The target is a DUF4102 domain-containing protein from Sphingomonas, and the binder is a nanobody, a small single-domain antibody fragment. Residues are numbered sequentially along each chain shown.

Target sequence: MALTALAIRNAKPRAKPHKLADAHSLYLLITPSGAKYWRLGYRFLDKQKTLALGVWPDVGLAEARDKRDAARKLIADSVDPLIETRRRKLCAQIDATIFQGCRRGMVS

Starting nanobody: QVQLVESGGGLVQVGGSLRLSCVVSGSIPRIGYMGWYRQAPGKRREMVADISSDGSANYAGSVKGRFTISRDNAKKTSYLQMNNVKPEDTGVYYCRLSNLSSYWGQGTQVTVSS

A model of the two together, with the target as the first chain:
Amino acid sequence: MALTALAIRNAKPRAKPHKLADAHSLYLLITPSGAKYWRLGYRFLDKQKTLALGVWPDVGLAEARDKRDAARKLIADSVDPLIETRRRKLCAQIDATIFQGCRRGMVS
Amino acid sequence: QVQLVESGGGLVQVGGSLRLSCVVSGSIPRIGYMGWYRQAPGKRREMVADISSDGSANYAGSVKGRFTISRDNAKKTSYLQMNNVKPEDTGVYYCRLSNLSSYWGQGTQVTVSS
Repeated sequence: MALTALAIRNAKPRAKPHKLADAHSLYLLITPSGAKYWRLGYRFLDKQKTLALGVWPDVGLAEARDKRDAARKLIADSVDPLIETRRRKLCAQIDATIFQGCRRGMVS
Repeated sequence: QVQLVESGGGLVQVGGSLRLSCVVSGSIPRIGYMGWYRQAPGKRREMVADISSDGSANYAGSVKGRFTISRDNAKKTSYLQMNNVKPEDTGVYYCRLSNLSSYWGQGTQVTVSS
């Protein structure tokens, strides 16, 4: 029941949001306005959660599947991919600021 | 922070070959999906080739058999070998990298002359 690029391109909006499923709980959410969002449904600590993986066609099918697989590895390691994505953004911002400030005094 | 720098673009004659490189710099915990996209004037950006973290490659029909994507994870580099180029291959070529976040390079121009 794997999606194809053709099926995604030809999918039409309906009066209410609807989903096109791929494998391993990856799906494409199609809104009434015609926007197509990649989502991954998952469970973490007994809660059902949803991870946004991007917008078609900016994020294509192969990229969405790779993101799903990356998220599934985190879940298998007991890491919430939603929290991990936010943590990585914060660490990138903090590291840039800290490295600039700390670089001068790091080993001198 | 994370930067993608394309190189290898330029002028190439019809039927010729060109190799594009995309080097990923900066702190990134994992190299995942890597892809090459292109955009000609007045057209939408289109996928040319991509390669998933497991090594599976996909190609647009217009380049299949002529272009080859590869990756060197140790060098954090993606390559696009363009053989037997045609005028319709002219455009700006963009490197894309994604894991849970997605990144683009600034683009490199490829111009195919007859």

The starting design sat on a mostly helical face of the target, using all three of its binding loops (CDRs). In CDR1, Tyr33 packed against the target's Ala62, Glu63 and Asp66, and its backbone hydrogen-bonded to Asp66. In CDR2, Ser53 hydrogen-bonded to the same Asp66 through both backbone and side chain. CDR3 did the most. Arg96 formed a salt bridge with the target's Glu63, Ser98 hydrogen-bonded to Glu63, and Ser102 hydrogen-bonded to Glu63 and Lys67. Leu100 lay on a greasy patch made by the target's Ala70, Ala71 and Leu74, while its backbone bonded to Lys67.

The site therefore offered acidic residues, basic residues and a small hydrophobic patch, all close together. Every structure and every effect on binding described here came from a prediction model, not from a laboratory test.

Each mutant below was built on the current lead, which at first was the starting design.

## Mutant 1: Tyr33→Lys/Ser98→Asn

This mutant replaced an aromatic residue in CDR1 with a basic one, and a small polar residue in CDR3 with a larger polar one. The predicted effect of Tyr33→Lys/Ser98→Asn on binding was negative, so the starting design remained the current lead.

Lys33 formed a salt bridge with the target's Glu63, but the contacts of Tyr33 with Ala62 and Asp66 were gone. Asn98 kept the hydrogen bond to Glu63. The whole pose shifted: the binder's Arg30 gained a salt bridge with the target's Asp66, while Arg96 lost its own with Glu63, and the backbone bonds of Ser53 and Leu100 disappeared. One inference is that Lys33 gained little overall, because Glu63 already had a basic partner in Arg96.

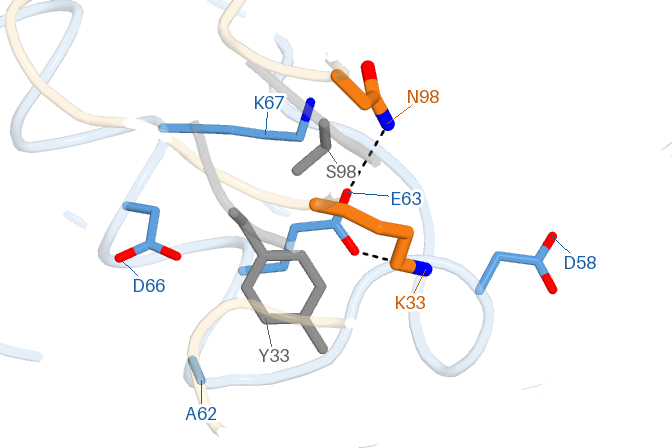
Close-up of Tyr33→Lys/Ser98→Asn, with the old side chains in gray, the new ones in orange and the target's residues, including Glu63 and Asp66, in blue. In every panel, a dashed line is a polar contact in that particular model; the discussion ignores those that don't recur across predictions.

## Mutant 2: Asp50→Tyr/Arg96→Glu

Here an acidic residue in CDR2 became a large aromatic one, and a basic residue in CDR3 became acidic. Relative to the current lead, Asp50→Tyr/Arg96→Glu was predicted to be strongly detrimental to binding the target. The starting design stayed in place.

Asp50 had made only marginal contact with the target's Ala62, whereas Arg96 had packed on Glu63 and paired with its charge. The model could not settle on a placement for the mutant, so there were no new contacts to interpret. Glu96 would bring a negative charge toward the negative Glu63, which probably contributed, although the pair does not separate its effect from that of Tyr50.

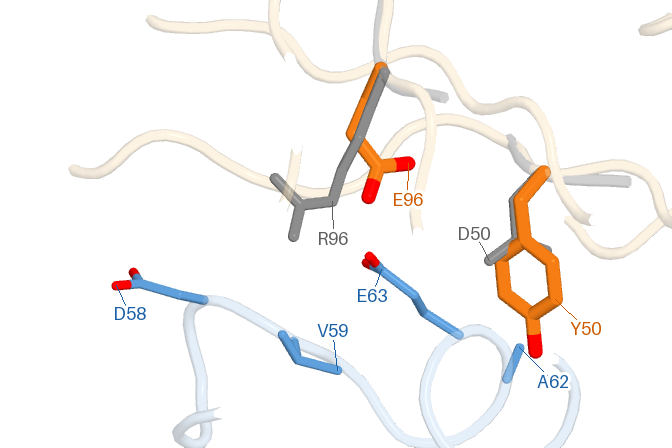
Close-up of Asp50→Tyr/Arg96→Glu laid onto the earlier design's pose, with the target's Asp58, Ala62 and Glu63.

## Mutant 3: Ser53→Asn/Leu100→Ile

Both substitutions were conservative: one polar residue for another in CDR2, and one branched hydrophobic residue for another in CDR3. Predicted binding of the target deteriorated after Ser53→Asn/Leu100→Ile, and the starting design was kept.

Asn53 held the backbone hydrogen bond to the target's Asp66 but lost the one from the side chain. Ile100 kept everything Leu100 had done and also touched the target's Thr85. The lost side-chain bond may account for part of the drop, but the contacts changed too little to explain it fully, and the two substitutions were not tested apart.

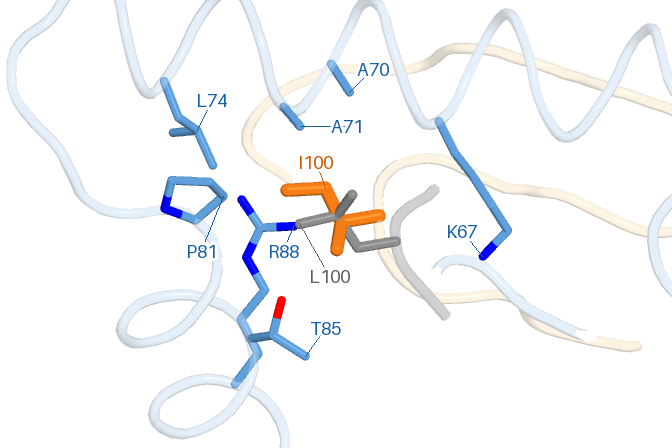
Close-up of Leu100→Ile, with the target's Lys67, Ala70, Ala71, Leu74 and Thr85.

## Mutant 4: Gly32→Pro

This single substitution in CDR1 replaced the most flexible residue with the most rigid. The predicted effect of Gly32→Pro on binding was negative, and the lead did not change.

Gly32 had only brushed the target's Asp66, so little direct contact was at stake. The mutant gave no reliable placement on the target. Since proline restricts the backbone, the likely problem was the shape of the loop, which also carries neighboring Tyr33.

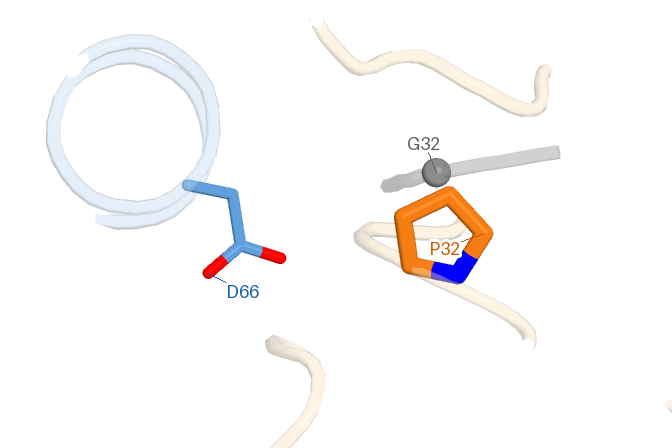
Close-up of Gly32→Pro near the target's Asp66.

## Mutant 5: Ser101→Leu

In CDR3, a small polar residue gave way to a larger hydrophobic one. Relative to the current lead, Ser101→Leu was predicted to be beneficial for binding the target. It was carried forward as the new lead.

Ser101 had made only slight contact with the target's Lys67. Leu101 packed on the target's Arg88 and Lys89 instead. The backbone bond from Leu100 to Lys67 was lost, yet the prediction still improved. Leucine probably helped by offering more surface to rest against those two long side chains.

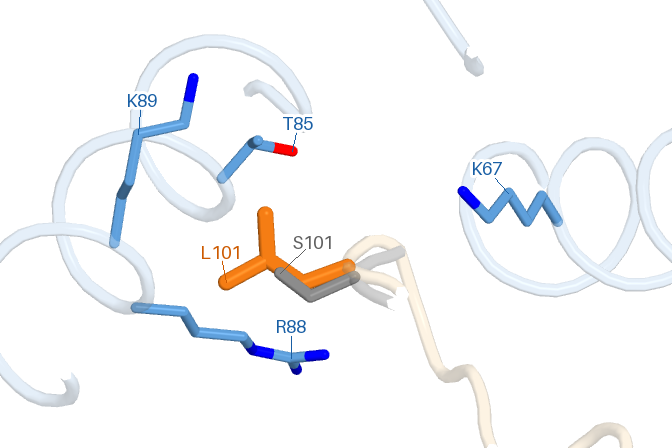
Close-up of Ser101→Leu, with the target's Lys67, Arg88 and Lys89.

## Mutant 6: Leu100→Phe

Next to the new Leu101, this substitution exchanged leucine for a bulkier aromatic residue. Predicted binding of the target deteriorated after Leu100→Phe, so the lead with Leu101 was retained.

In that lead, Leu100 packed on the target's Ala71. Phe100 touched more: Ala70, Ala71, Leu74 and Arg88, with a backbone hydrogen bond to Lys67. On contacts alone it looks like a gain, so they do not explain the result. A longer contact list is not always a better interface.

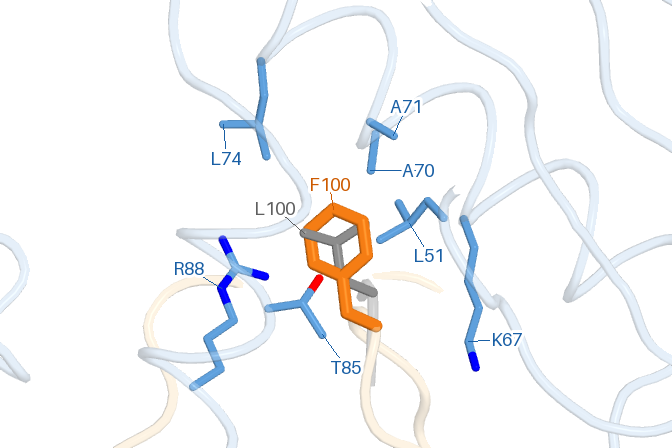
Close-up of Leu100→Phe, with the target's Lys67, Ala70, Ala71, Leu74 and Arg88.

## Mutant 7: Pro29→Ala/Ser98→Asp

This mutant trimmed a proline in CDR1 to alanine and put an acidic residue in place of a small polar one in CDR3. The predicted effect of Pro29→Ala/Ser98→Asp on binding was strongly negative, and the lead was unchanged.

Pro29 had barely reached the target's Arg88, while Ser98 had packed on Glu63 and hydrogen-bonded to it. No dependable pose emerged for the mutant. Asp98 would set a negative charge near the negative Glu63, a plausible cause, though Pro29→Ala was never tested alone.

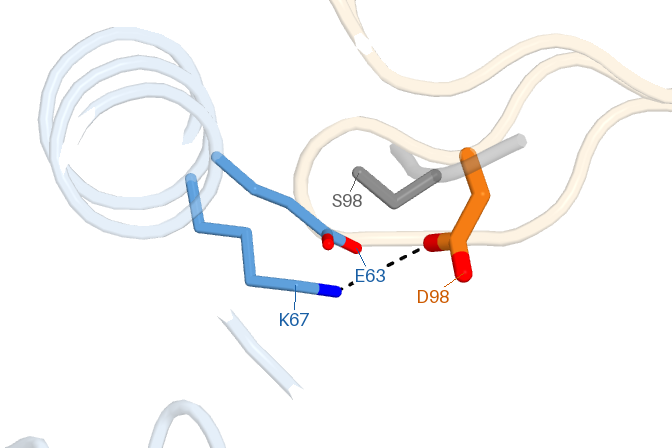
Close-up of Ser98→Asp, with the target's Glu63 and Lys67.

## Mutant 8: Tyr33→Phe/Leu101→Gly

The first substitution removed only a hydroxyl group in CDR1; the second removed a whole side chain in CDR3. Relative to the current lead, Tyr33→Phe/Leu101→Gly was likely detrimental to binding the target, according to the model. The lead stayed as it was.

Phe33 reproduced the contacts of Tyr33 with the target's Ala62, Glu63 and Asp66. Gly101, by contrast, lost the packing on Arg88 and Lys89 and only grazed Lys67. The pose also shifted, costing Arg96 its packing on Glu63 and Ser102 its hydrogen bond to Glu63. The missing leucine side chain is the likelier cause, but the pair leaves the role of the tyrosine hydroxyl open.

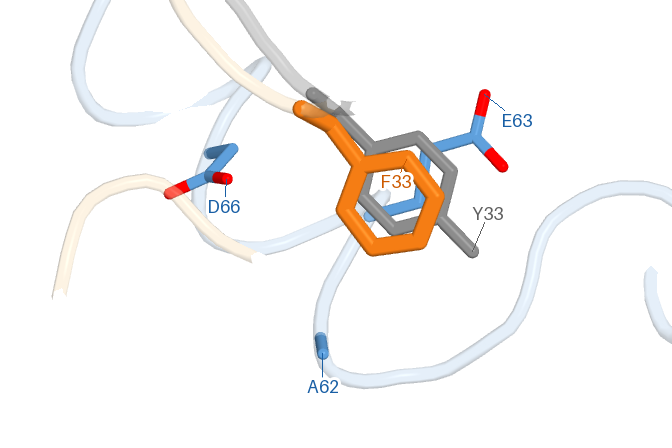
Close-up of Tyr33→Phe, with the target's Ala62, Glu63 and Asp66.

## Mutant 9: Tyr33→Arg/Asn58→Tyr

This mutant placed a long basic residue in CDR1 and an aromatic one in CDR2. Predicted binding of the target deteriorated sharply after Tyr33→Arg/Asn58→Tyr, and it was not carried forward.

Arg33 packed on the target's Ala62 and Glu63 and formed a salt bridge with Asp66, but the backbone bond to Asp66 was lost. Tyr58 found no lasting contact, where Asn58 had just touched Ala62. Ser98, Asn99 and Leu101 all gained hydrogen bonds to the target's Lys67, while Arg96 stopped packing on Glu63. These mixed changes do not account for so large a drop.

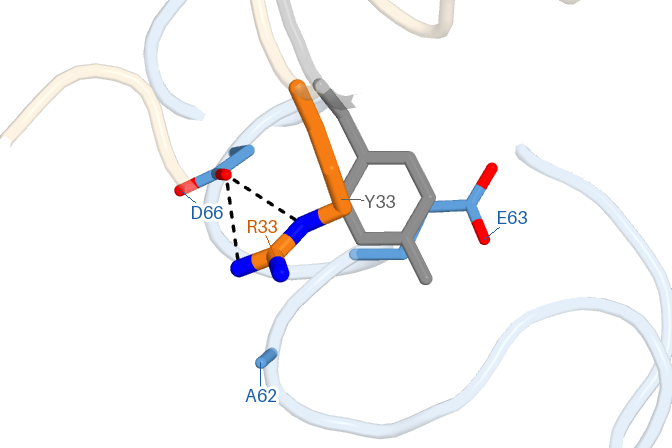
Close-up of Tyr33→Arg, with the target's Ala62, Glu63 and Asp66.

## Mutant 10: Ser98→Arg/Leu101→His

Two CDR3 positions changed together: a small polar residue became large and basic, and a hydrophobic one became a polar ring. The predicted effect of Ser98→Arg/Leu101→His on binding was strongly negative. The lead kept Ser98 and Leu101.

Ser98 had bonded to the target's Glu63, and Leu101 had packed on Arg88 and Lys89. The model found no trustworthy arrangement for the mutant. An arginine might have suited Glu63 by charge, but it is far larger than serine, and its bulk may have been the obstacle. The loss of Leu101 could equally have contributed.

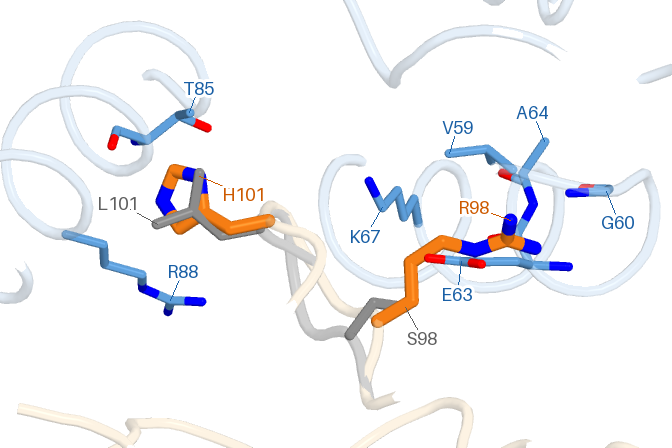
Close-up of Ser98→Arg/Leu101→His laid onto the earlier design's pose, with the target's Glu63, Lys67 and Arg88.

## Mutant 11: Leu100→Thr

Here the CDR3 leucine became a smaller, more polar residue. Relative to the current lead, Leu100→Thr was predicted to be detrimental to binding the target, and the lead held.

Thr100 gave up the packing on the target's Ala71. It packed instead on Thr85 and Arg88 and hydrogen-bonded to Arg88. The likely reason is that a polar bond did not repay the loss of a greasy side chain from a greasy patch.

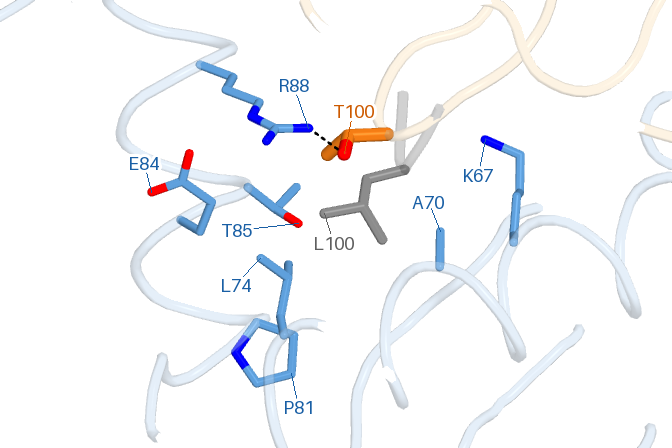
Close-up of Leu100→Thr, with the target's Ala70, Leu74, Thr85 and Arg88.

## Mutant 12: Tyr33→Asp

This time position 33 in CDR1 changed alone, from aromatic to acidic. Predicted binding of the target deteriorated greatly after Tyr33→Asp, and Tyr33 was kept.

Tyr33 had packed against the target's Ala62, Glu63 and Asp66. With Asp33, no firm pose was found. Aspartate is smaller, and it carries the same negative charge as Glu63 and Asp66, so repulsion is a reasonable inference.

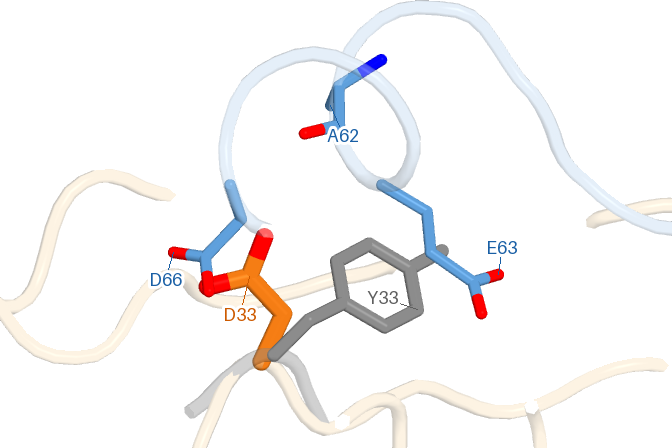
Close-up of Tyr33→Asp laid onto the earlier design's pose, with the target's Ala62, Glu63 and Asp66.

## Mutant 13: Ser98→Tyr/Ser102→Gly

In CDR3, one serine became a large aromatic residue and another lost its side chain. The predicted effect of Ser98→Tyr/Ser102→Gly on binding was negative, leaving the lead unchanged.

The binder adopted a different pose. Tyr98 left the target's Glu63 and packed on Ala70, Lys73 and Leu74. Gly102, with no side chain to offer, lost the hydrogen bonds to Glu63 and Lys67. Losing those polar contacts probably outweighed the new packing, though the shares of the two substitutions cannot be told apart.

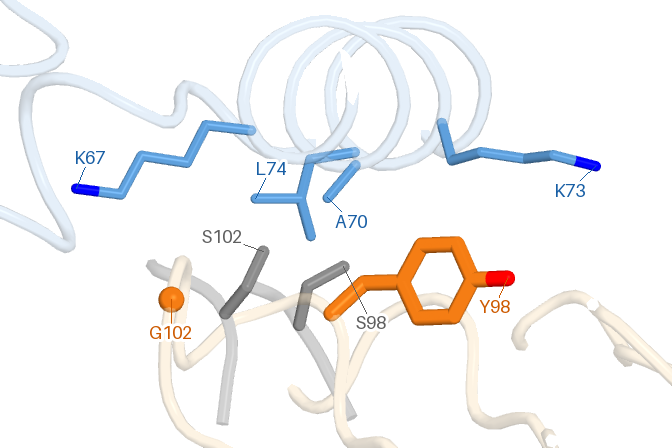
Close-up of Ser98→Tyr/Ser102→Gly, with the old binder laid onto the new pose and the target's Lys67, Ala70, Lys73 and Leu74.

## Mutant 14: Gly32→His

Position 32 in CDR1 was tested again, now with a larger, polar ring. Relative to the current lead, Gly32→His was predicted to be neutral for binding the target. It was not carried forward.

Like Gly32, His32 only skimmed the target's Asp66. Around it, the backbones of Ile28 and Arg30 gained hydrogen bonds to the target's Val107 and Gly105, while Tyr33 lost its backbone bond to Asp66. These gains and losses may simply have balanced.

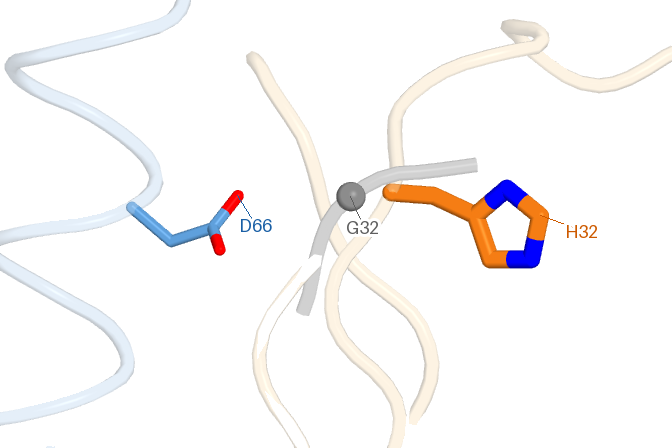
Close-up of Gly32→His near the target's Asp66.

## Mutant 15: Asp50→Thr/Leu100→Met

This mutant replaced an acidic residue in CDR2 with a small polar one, and the CDR3 leucine with a longer, more flexible hydrophobic residue. Predicted binding of the target deteriorated after Asp50→Thr/Leu100→Met, and the lead remained.

Thr50 made no stable contact, but Asp50 had made hardly any. Met100 touched many target residues, including Ala70, Ala71 and Pro81, all of them lightly. Elsewhere, Ser102 lost its hydrogen bonds to the target's Glu63 and Lys67, and Arg96 its packing on Glu63. Methionine's flexibility may have made for a looser fit, but the substitutions were not separated.

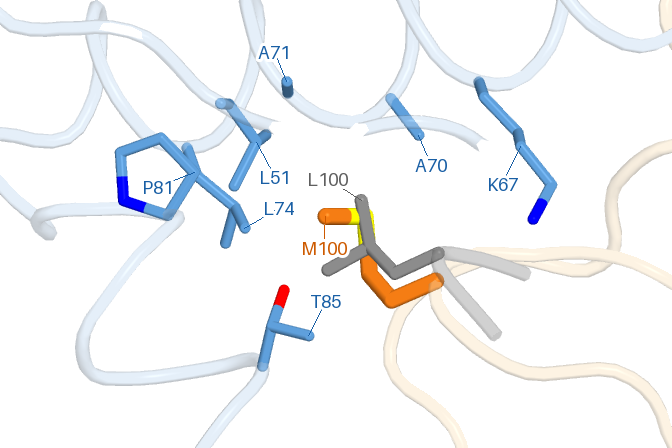
Close-up of Leu100→Met, with the target's Lys67, Ala70, Ala71, Leu74 and Pro81.

## Mutant 16: Arg96→Asn

This single CDR3 substitution exchanged a long basic residue for a shorter, uncharged one. The predicted effect of Arg96→Asn on binding was strongly negative, so Arg96 was retained.

In the lead, the Arg96 side chain formed a salt bridge with the target's Glu63, packed on it, and hydrogen-bonded to the backbone of Asp58. With Asn96 the model reached no convincing pose. Asparagine has no charge to pair with Glu63, which is the probable reason.

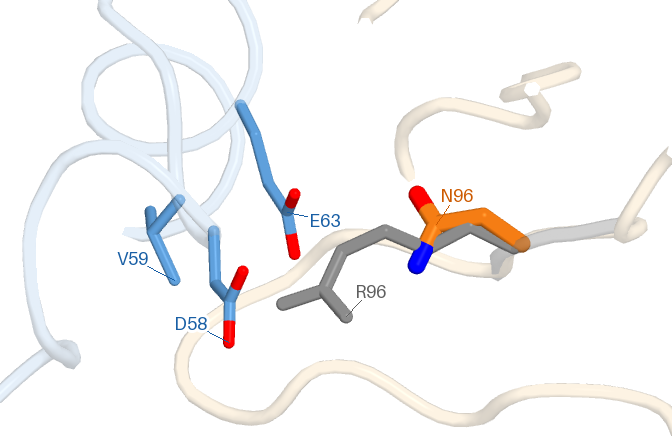
Close-up of Arg96→Asn laid onto the earlier design's pose, with the target's Asp58, Val59 and Glu63.

## Mutant 17: Ser52→Arg/Asn99→Tyr

Two polar residues became much larger ones: a basic residue in CDR2 and an aromatic one in CDR3. Relative to the current lead, Ser52→Arg/Asn99→Tyr was predicted to be beneficial for binding the target. Both were carried forward with Leu101.

Ser52 had barely met the target's Ala62 and Asp66; Arg52 packed on Ala62. Asn99 had offered a backbone hydrogen bond to the target's Arg88, whereas Tyr99 packed on Ala70 and Arg88. Elsewhere, Arg96 gained a salt bridge with Asp58, and the backbones of Ser27 and Leu100 bonded to Arg88 and Lys67. The larger side chains probably helped by covering more of the target, but credit belongs to the pair.

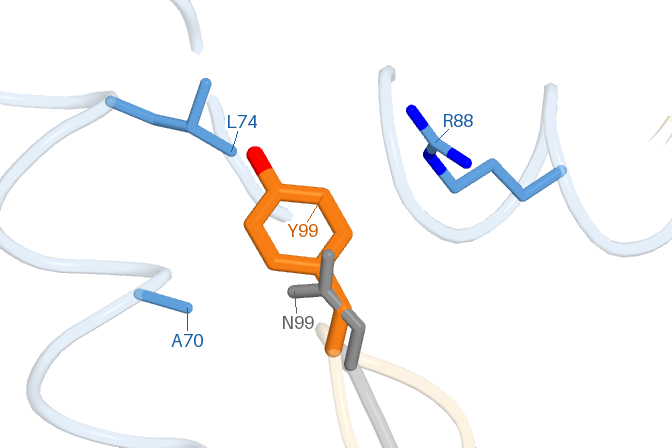
Close-up of Asn99→Tyr, with the target's Ala70, Leu74 and Arg88.

## Mutant 18: Ser27→Asp/Asp50→Phe

This mutant introduced an acidic residue in CDR1 and swapped one for a large aromatic residue in CDR2. Predicted binding of the target improved after Ser27→Asp/Asp50→Phe, and the mutant became the lead.

Asp27 kept the backbone hydrogen bond to the target's Arg88 and added salt bridges with Arg87 and Arg88. Phe50 packed on Ala62, where Asp50 had held no steady contact. Arg52 also came to pack on the target's Asp66. Opposite charges at position 27 and added hydrophobic surface at position 50 are both plausible reasons, and the pair does not rank them.

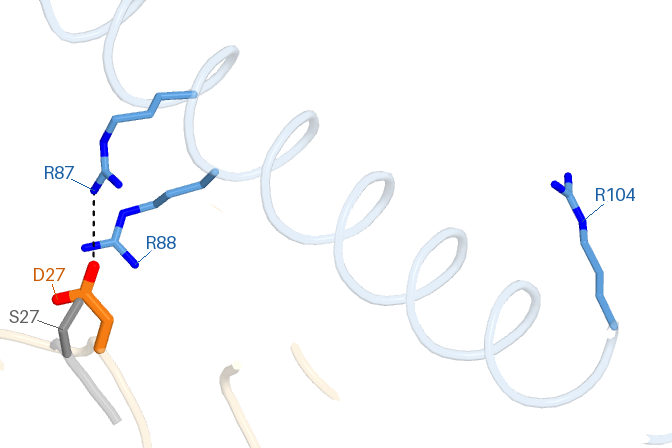
Close-up of Ser27→Asp, with the target's Arg87 and Arg88.

## The overall best

The last mutant was the overall best, with five substitutions: Ser27→Asp, Asp50→Phe, Ser52→Arg, Asn99→Tyr and Ser101→Leu. Its predicted binding was far better than that of the starting design, and the model was confident in its interface.

Final nanobody: QVQLVESGGGLVQVGGSLRLSCVVSGDIPRIGYMGWYRQAPGKRREMVAFIRSDGSANYAGSVKGRFTISRDNAKKTSYLQMNNVKPEDTGVYYCRLSYLLSYWGQGTQVTVSS

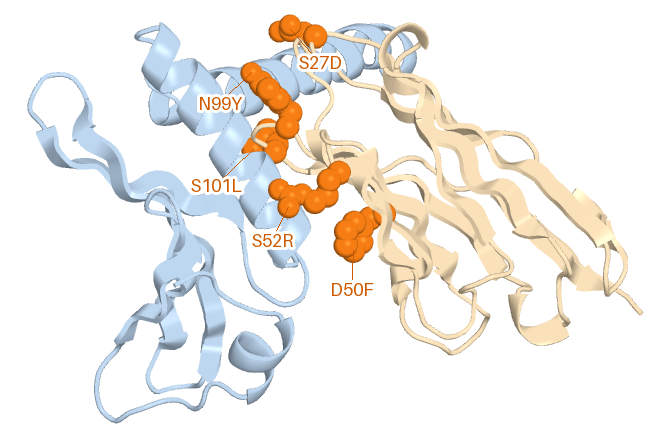
The whole final complex, with the target in pale blue, the binder in pale orange and the side chains that differ from the start as orange spheres.

## What this target wants from a binder

The predictions favored a binder that matched each part of this mixed surface with its own chemistry. Near the target's Asp58 and Glu63, they favored a basic residue at position 96. Losing the charge there was strongly unfavorable even as a single substitution, and reversing it, alongside another change, was too. At position 33, beside Ala62, Glu63 and Asp66, they favored tyrosine. Aspartate alone did very badly, and lysine and arginine did poorly in pairs despite forming salt bridges. Phenylalanine remains unresolved.

Over the patch of Ala70, Ala71 and Leu74, leucine at position 100 was favored: phenylalanine and threonine each fell short alone, as did isoleucine and methionine in pairs. Next to it, leucine at position 101 suited Arg88 and Lys89, and was the only improvement shown by a single substitution.

Other lessons are tentative. Arg52 with Tyr99, and Asp27 with Phe50, were favored as pairs. Serine at position 98 outlasted asparagine, aspartate, arginine and tyrosine, but each came with a second substitution. Serine at 102 appeared useful for its hydrogen bonds to Glu63 and Lys67, on similarly shared evidence. Position 32 tolerated histidine but not proline.

The predictions advised against acidic side chains facing Glu63 and Asp66, while an acidic residue near Arg87 and Arg88 looked welcome. They also cautioned against judging a substitution by its new contacts alone: Phe100 and Arg33 both gained some, and both mutants were predicted to bind less well.